# Side-chain swaps in a minibinder against a clostridial tetraphosphatase

The target was bis(5'-nucleosyl)-tetraphosphatase [asymmetrical] from Clostridia.

Target sequence: MQYEVSSGAVVFTRKDNAIYFVIVKSLEGFYGFPKGHIEGNETEEEAALREIYEEVGIKTQILPGFRTTDEYPISNEKDVIKKIIYFVSEYDNQQLCCQEKELEGVYLMTYEEAMNVFQFESSKRILNEAKEFIK

Starting binder: GSAQASLSPALSPAEKEAVVHLAEYLKRRLASPEVAGSPEAQEEVMDKARSISARMKNPREFRDGLLRLLAQ

All structures and binding effects described here were predicted by computation, and none was measured.

## Round 1: P13E/K16R/H21R/E44K

The starting binder served as the parent, the best design so far. In its helix 2, P13 and K16 had no steady target contact, while H21 lay against the target's E28 and G29 and hydrogen-bonded to E104. In helix 4, E44 formed a salt bridge with target K78.

Predicted binding was weaker, and the parent was kept. R21 lacked the histidine's contacts and sat near target K25, another positive charge. E13, R16 and K44 made no lasting contact, and binder D47 lost its hydrogen bond to target S75. Repulsion at position 21 may have contributed, though the four swaps could not be separated.

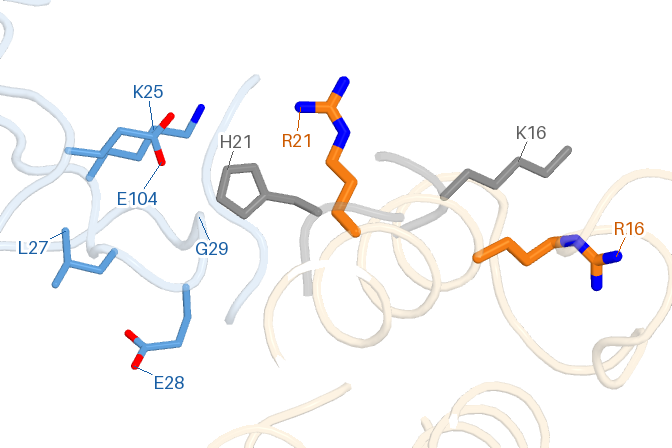
H21R and K16R with target K25, L27, E28, G29 and E104; old side chains are gray, new ones orange and target residues blue. The close-ups each come from a single predicted structure, whose polar contacts are dashed; the description keeps to bonds found in a majority of the models.

## Round 2: R55Q

Binder R55, in helix 4, formed a salt bridge with target D70 and rested against the rings of Y72 and F120.

The variant ranked lower and was dropped. Glutamine still touched both rings but, being neutral, could not keep the salt bridge. The binder's H21 and E44 also lost their links to target E104 and K78. This parent probably relied on the arginine's charge to help hold it in place.

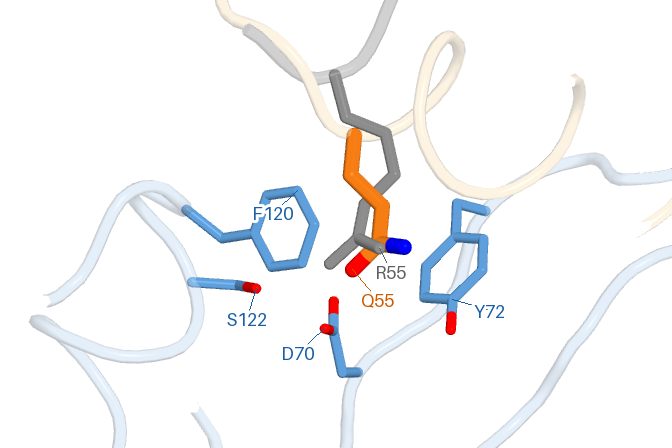
R55Q with target D70, Y72, F120 and S122.

## Round 3: A18I/E44M/K48M/R50S

Binder A18, in helix 2, touched target F30 and Q119. In helix 4, E44 and K48 made salt bridges with target K78 and E28, respectively, while R50 had no regular partner.

The predicted effect was negative, so the parent stayed. I18 kept the alanine's partners, M48 touched E28 without a charge to pair with it, M44 made no steady contact and S50 grazed target N76. Binder E43 took over the bridge to K78, but L22 and M56 lost contact with target F30 and Q119. Extra bulk at position 18 may have pushed these neighbors away, although no swap was isolated.

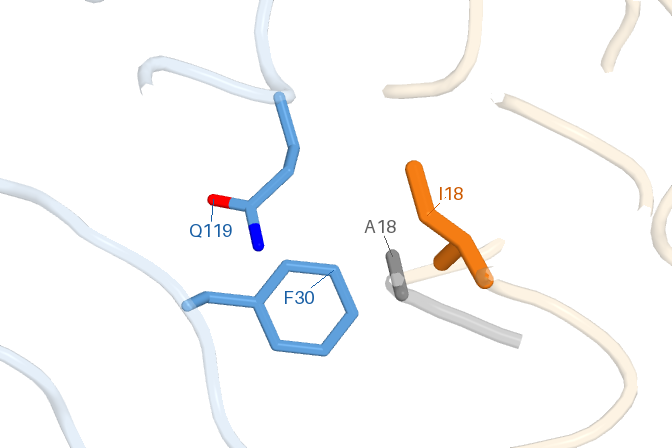
A18I with target F30 and Q119.

## Round 4: E44V

This swap put a small hydrophobic side chain in place of binder E44, the salt-bridge partner of target K78.

It was predicted to be harmless but offered no gain, and was not carried forward. V44 had no stable contact, while binder I52 picked up one with target E28. The bridge to K78 was apparently dispensable, as exposed charge pairs often are when water competes for both partners.

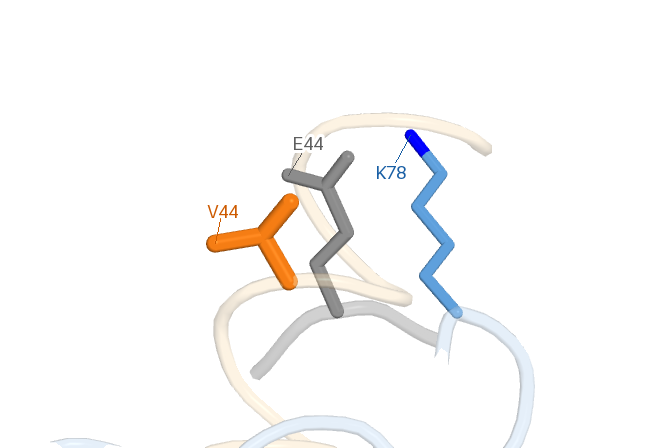
E44V with target K78.

## Round 5: E43R

Binder E43, in helix 4, sat close to the similarly charged target E77. Arginine reversed its charge.

The variant was predicted to bind much more weakly and was discarded. R43 found no steady partner, the binder shifted, and its E44 and D47 lost their links to target K78 and S75. The contacts did not explain the shift, but an opposite charge nearby was not enough to create a salt bridge.

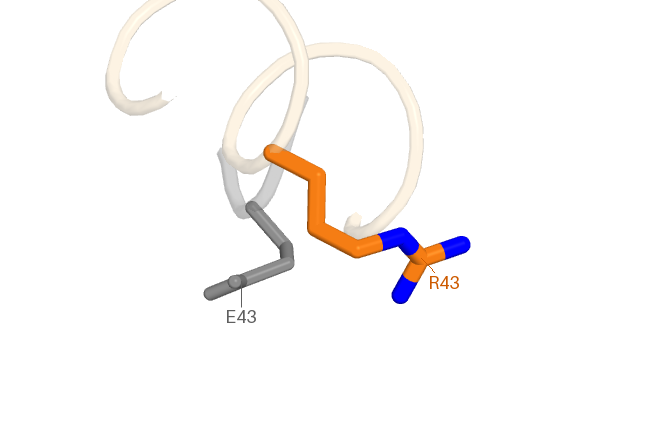
E43R, with the old binder laid onto the new pose and no target residue close enough to draw.

## Round 6: A14G/E43V/D47P/I52L

Binder A14, in helix 2, brushed target F118 and Q119, and E43 lay near E77. In helix 4, D47 hydrogen-bonded to target S75, and I52 pressed against F30 and F120.

This combination ranked far lower and was set aside. The binder could not be placed on the target with confidence, so its new contacts were unknown. Proline was a plausible cause, since it lacks the backbone NH that a helix needs, but the other swaps may have shared the blame.

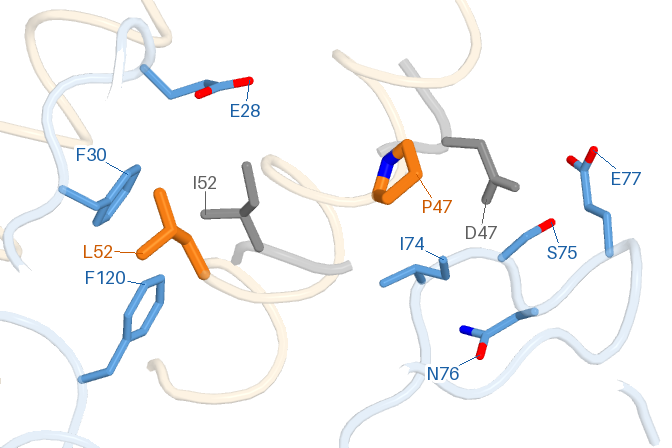
D47P and I52L, laid onto the parent's pose, with target E28, F30, I74, S75, N76, E77 and F120.

## Round 7: E43Y

Binder E43, the acidic neighbor of target E77, became a neutral aromatic residue.

Predicted binding was about the same, and the parent was retained. Y43 lay against E77 and hydrogen-bonded to it. However, binder L22, E44 and D47 lost interactions with target F30, K78 and S75, respectively. The local gain may have been offset by those losses.

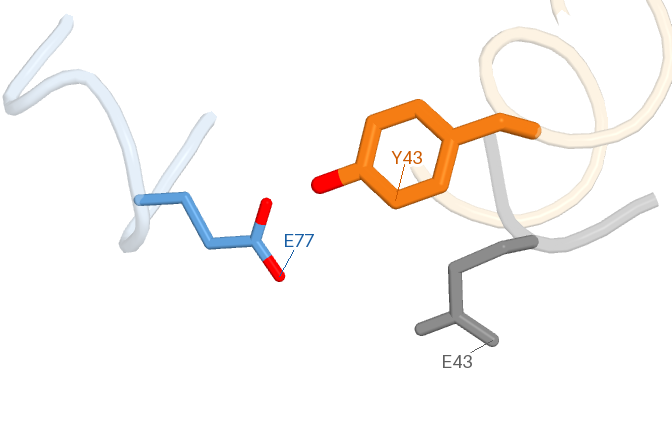
E43Y with target E77.

## Round 8: H21S/V45L/K48R/L67E

Binder H21 contacted target E28, G29 and E104, and K48 paired with E28. V45 in helix 4 and L67 in helix 5 had no steady contact with the target.

The predicted effect was strongly negative, and the swaps were rejected. No reliable binding arrangement emerged. Residues outside the interface can support the binder's own fold, so the charge at position 67 or the added bulk at 45 might have disturbed it, though neither was tested alone.

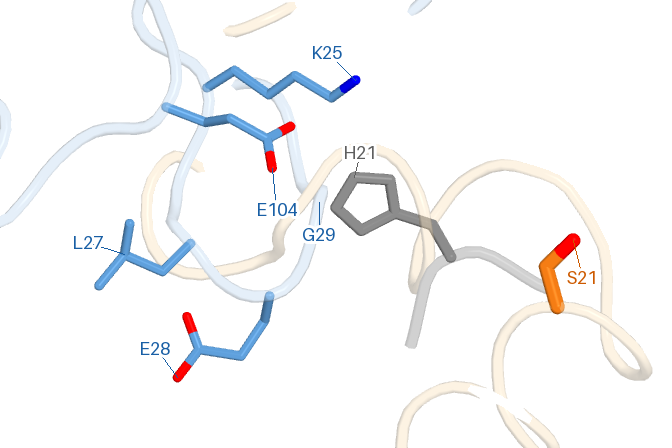
H21S, laid onto the parent's pose, with target K25, L27, E28, G29 and E104.

## Round 9: R55M

Methionine, long and flexible but uncharged, replaced binder R55, which bridged to target D70 and touched Y72 and F120.

Predicted binding was much weaker, leaving the parent in place. M55 kept both ring contacts but lost the salt bridge, and binder L22, E44 and M56 each lost a contact too. Hydrophobic packing at this position seemed insufficient without a polar tip.

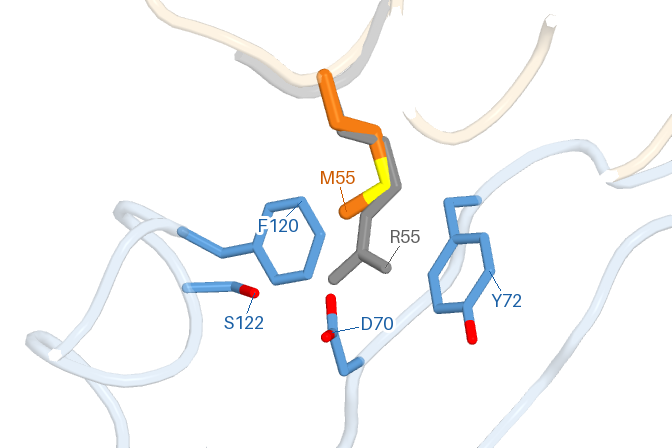
R55M with target D70, Y72, F120 and S122.

## Round 10: R55V

Here the short, branched valine replaced binder R55 beside target D70, Y72 and F120.

The swap was predicted to be very harmful and was not kept. The binder's placement became uncertain. Valine could not pair with D70, probably had too little reach to cover the rings, and is also less suited to helices than arginine.

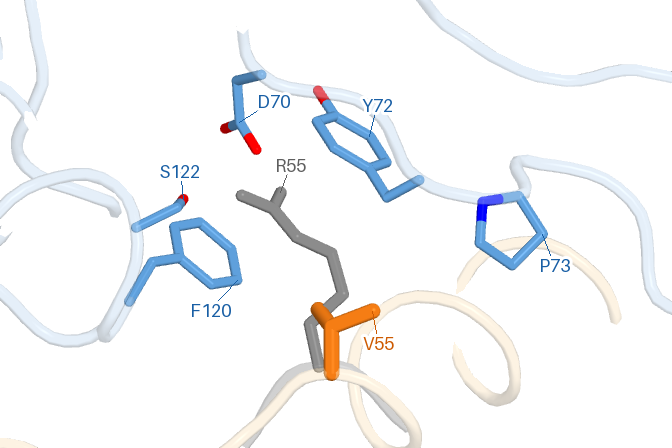
R55V with target D70, Y72, P73, F120 and S122.

## Round 11: R55E

This swap reversed the charge of binder R55, the partner of target D70.

The design ranked far below the parent and was abandoned. It had no dependable position on the target. Glutamate resembles glutamine in size yet fared worse here, which suggested repulsion from D70 on top of the missing salt bridge.

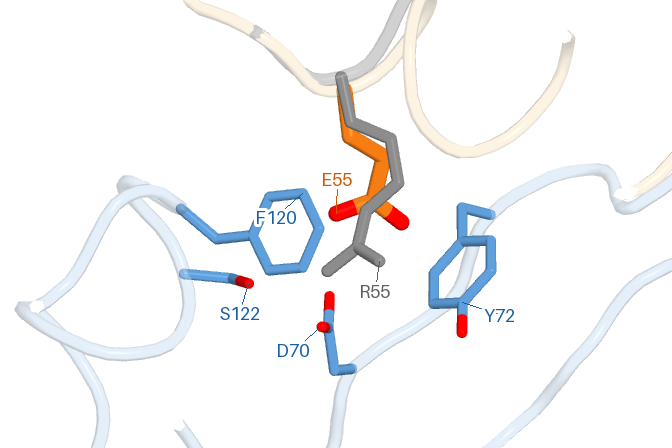
R55E with target D70, Y72, F120 and S122.

## Round 12: A18Q/D47F/R55S/F62W

Binder A18 touched target F30 and Q119, D47 bonded to S75, and R55 engaged D70, Y72 and F120. F62, in helix 5, only skimmed target F30.

The variant was predicted to bind far more weakly, and the parent again stayed. No trustworthy complex was obtained. Shortening R55 could have been enough, given the single swaps there, but three enlarged side chains might also have crowded the interface.

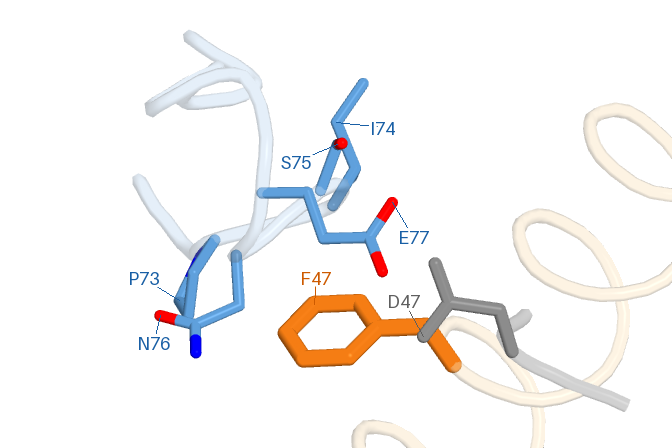
D47F with target P73, I74, S75, N76 and E77.

## Round 13: A18G

Glycine removed the methyl group of binder A18, which sat against target F30 and Q119.

Predicted binding was stronger, and this variant became the parent. G18 made only slight contact with those two residues, but binder F62 now packed against target F30, and H21 against E104. Glycine usually costs helix stability, yet here the freed space probably let its neighbors settle closer to the target.

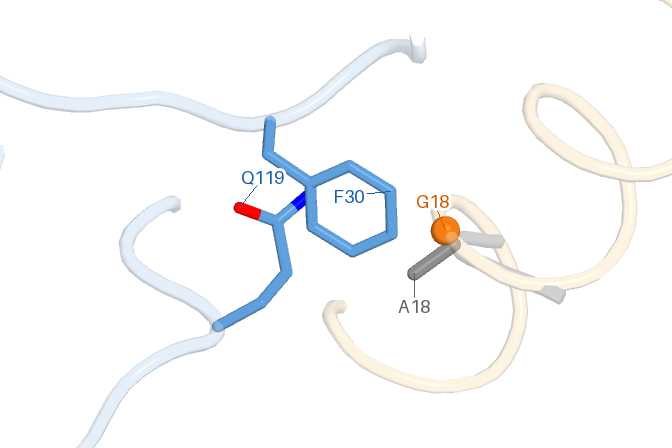
A18G with target F30 and Q119.

## Round 14: E17S/L22M/Y25F/K48Y

In the new parent, E17 and K48 formed salt bridges with target K25 and E28, respectively. Along helix 2, binder L22 touched target E28 and F30, and Y25 touched L27 and E28.

The set was predicted to be harmful, so the A18G parent remained. S17 had no steady partner, M22 kept only F30, and F25 kept only E28. Binder H21 also lost its hydrogen bond to the backbone of target L27 and its packing with E28 and E104. Y48 hydrogen-bonded to target E28, and D47 to the backbone of N76 and E77, but these gains apparently did not make up for the looser hold of helix 2.

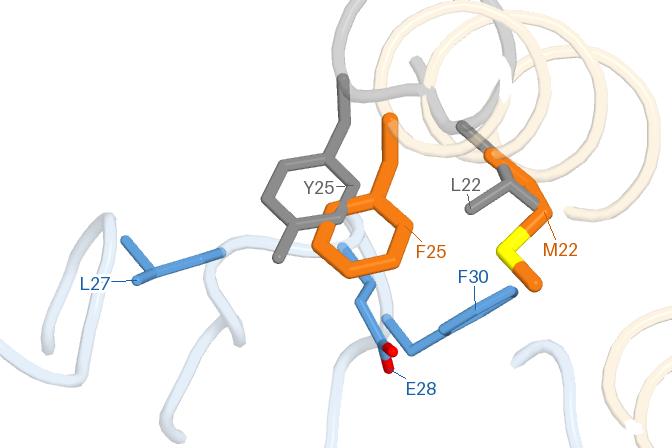
L22M and Y25F with target L27, E28 and F30.

## Round 15: Y25K

Lysine replaced binder Y25, whose ring lay against L27 and E28 in a target loop.

The variant ranked much lower and was not adopted. The binder took a different pose, and its new lysine made no steady contact, despite the acidic E28 on the target. The loop seemed to favor a broad packing surface over a flexible positive charge.

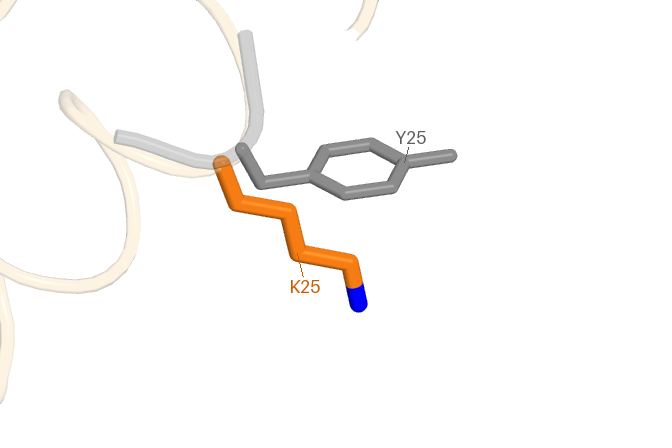
Y25K, with the old binder laid onto the new pose and no target residue close enough to draw.

## Round 16: H21S/K48R/I52F/R55Q

Binder H21 bonded to the backbone of target L27 and touched E28, G29 and E104. K48 paired with target E28, and I52 contacted E28, F30 and F120. R55 bridged to target D70, hydrogen-bonded to Y72 and lay against Y72 and F120.

The predicted effect was positive, and the variant replaced the parent. S21 touched only G29, while binder L22 gained a backbone-to-backbone hydrogen bond with target E28. R48 formed a salt bridge with target E4 and rested on I74. F52 kept the isoleucine's three partners, and Q55 still touched both rings.

The smaller serine may have let the backbones approach, while phenylalanine filled more of the aromatic patch, but no single swap could be credited. R55Q had ranked lower alone, and H21S/K48R had been part of a much lower-ranked set, so their effects probably depended on the surrounding residues.

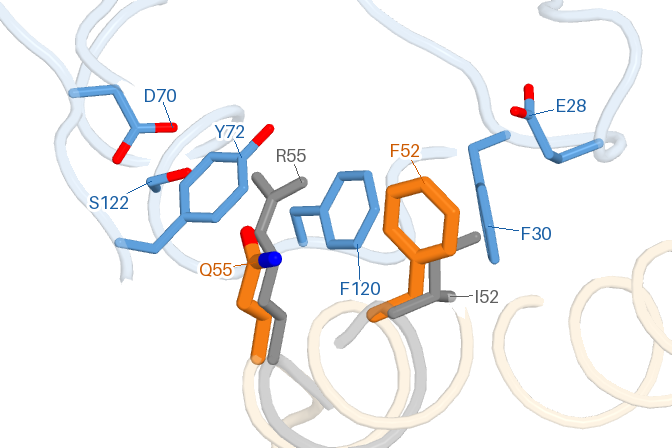
R55Q and I52F with target E28, F30, D70, Y72, F120 and S122.

## The best design

The best design carried A18G/H21S/K48R/I52F/R55Q. It was predicted to bind more tightly than the starting binder, with a confidently modelled interface.

Final binder: GSAQASLSPALSPAEKEGVVSLAEYLKRRLASPEVAGSPEAQEEVMDRARSFSAQMKNPREFRDGLLRLLAQ

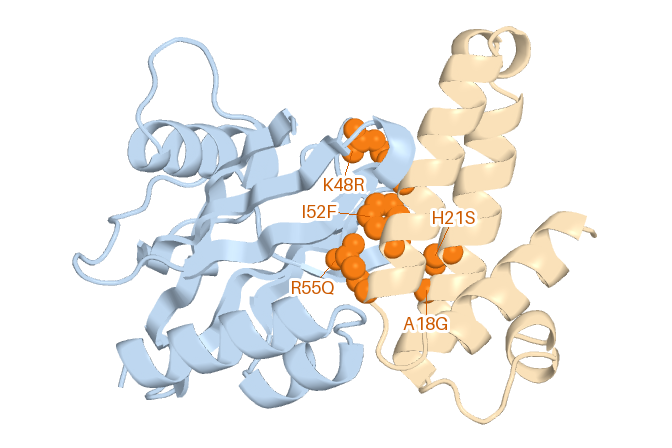
The final complex, with the target pale blue, the binder pale orange and side chains that differ from the start as orange spheres.

## What this target wants from a binder

The predictions favored hydrophobic cover for target F30 and F120, supplied by binder L22, F52, M56 and F62. They also favored small residues on helix 2: glycine at 18, the only swap that helped alone, and serine at 21 within the final combination. Binder Y25 suited the target's L27–E28 loop.

Around that center, the best design paired binder E17 with target K25, R48 with E4, D47 with S75, and S51 with the backbone of P73. Position 55 favored a long side chain with a polar tip against target Y72 and F120. Arginine was preferred in the starting binder, and glutamine succeeded only alongside other swaps. The salt bridge from binder E44 appeared optional.

The predictions argued against lysine at binder position 25, arginine at 43, and hydrophobic or acidic residues at 55. Bulk at 18, arginine at 21 and proline within helix 4 were also suspect, though each was tested only in combination.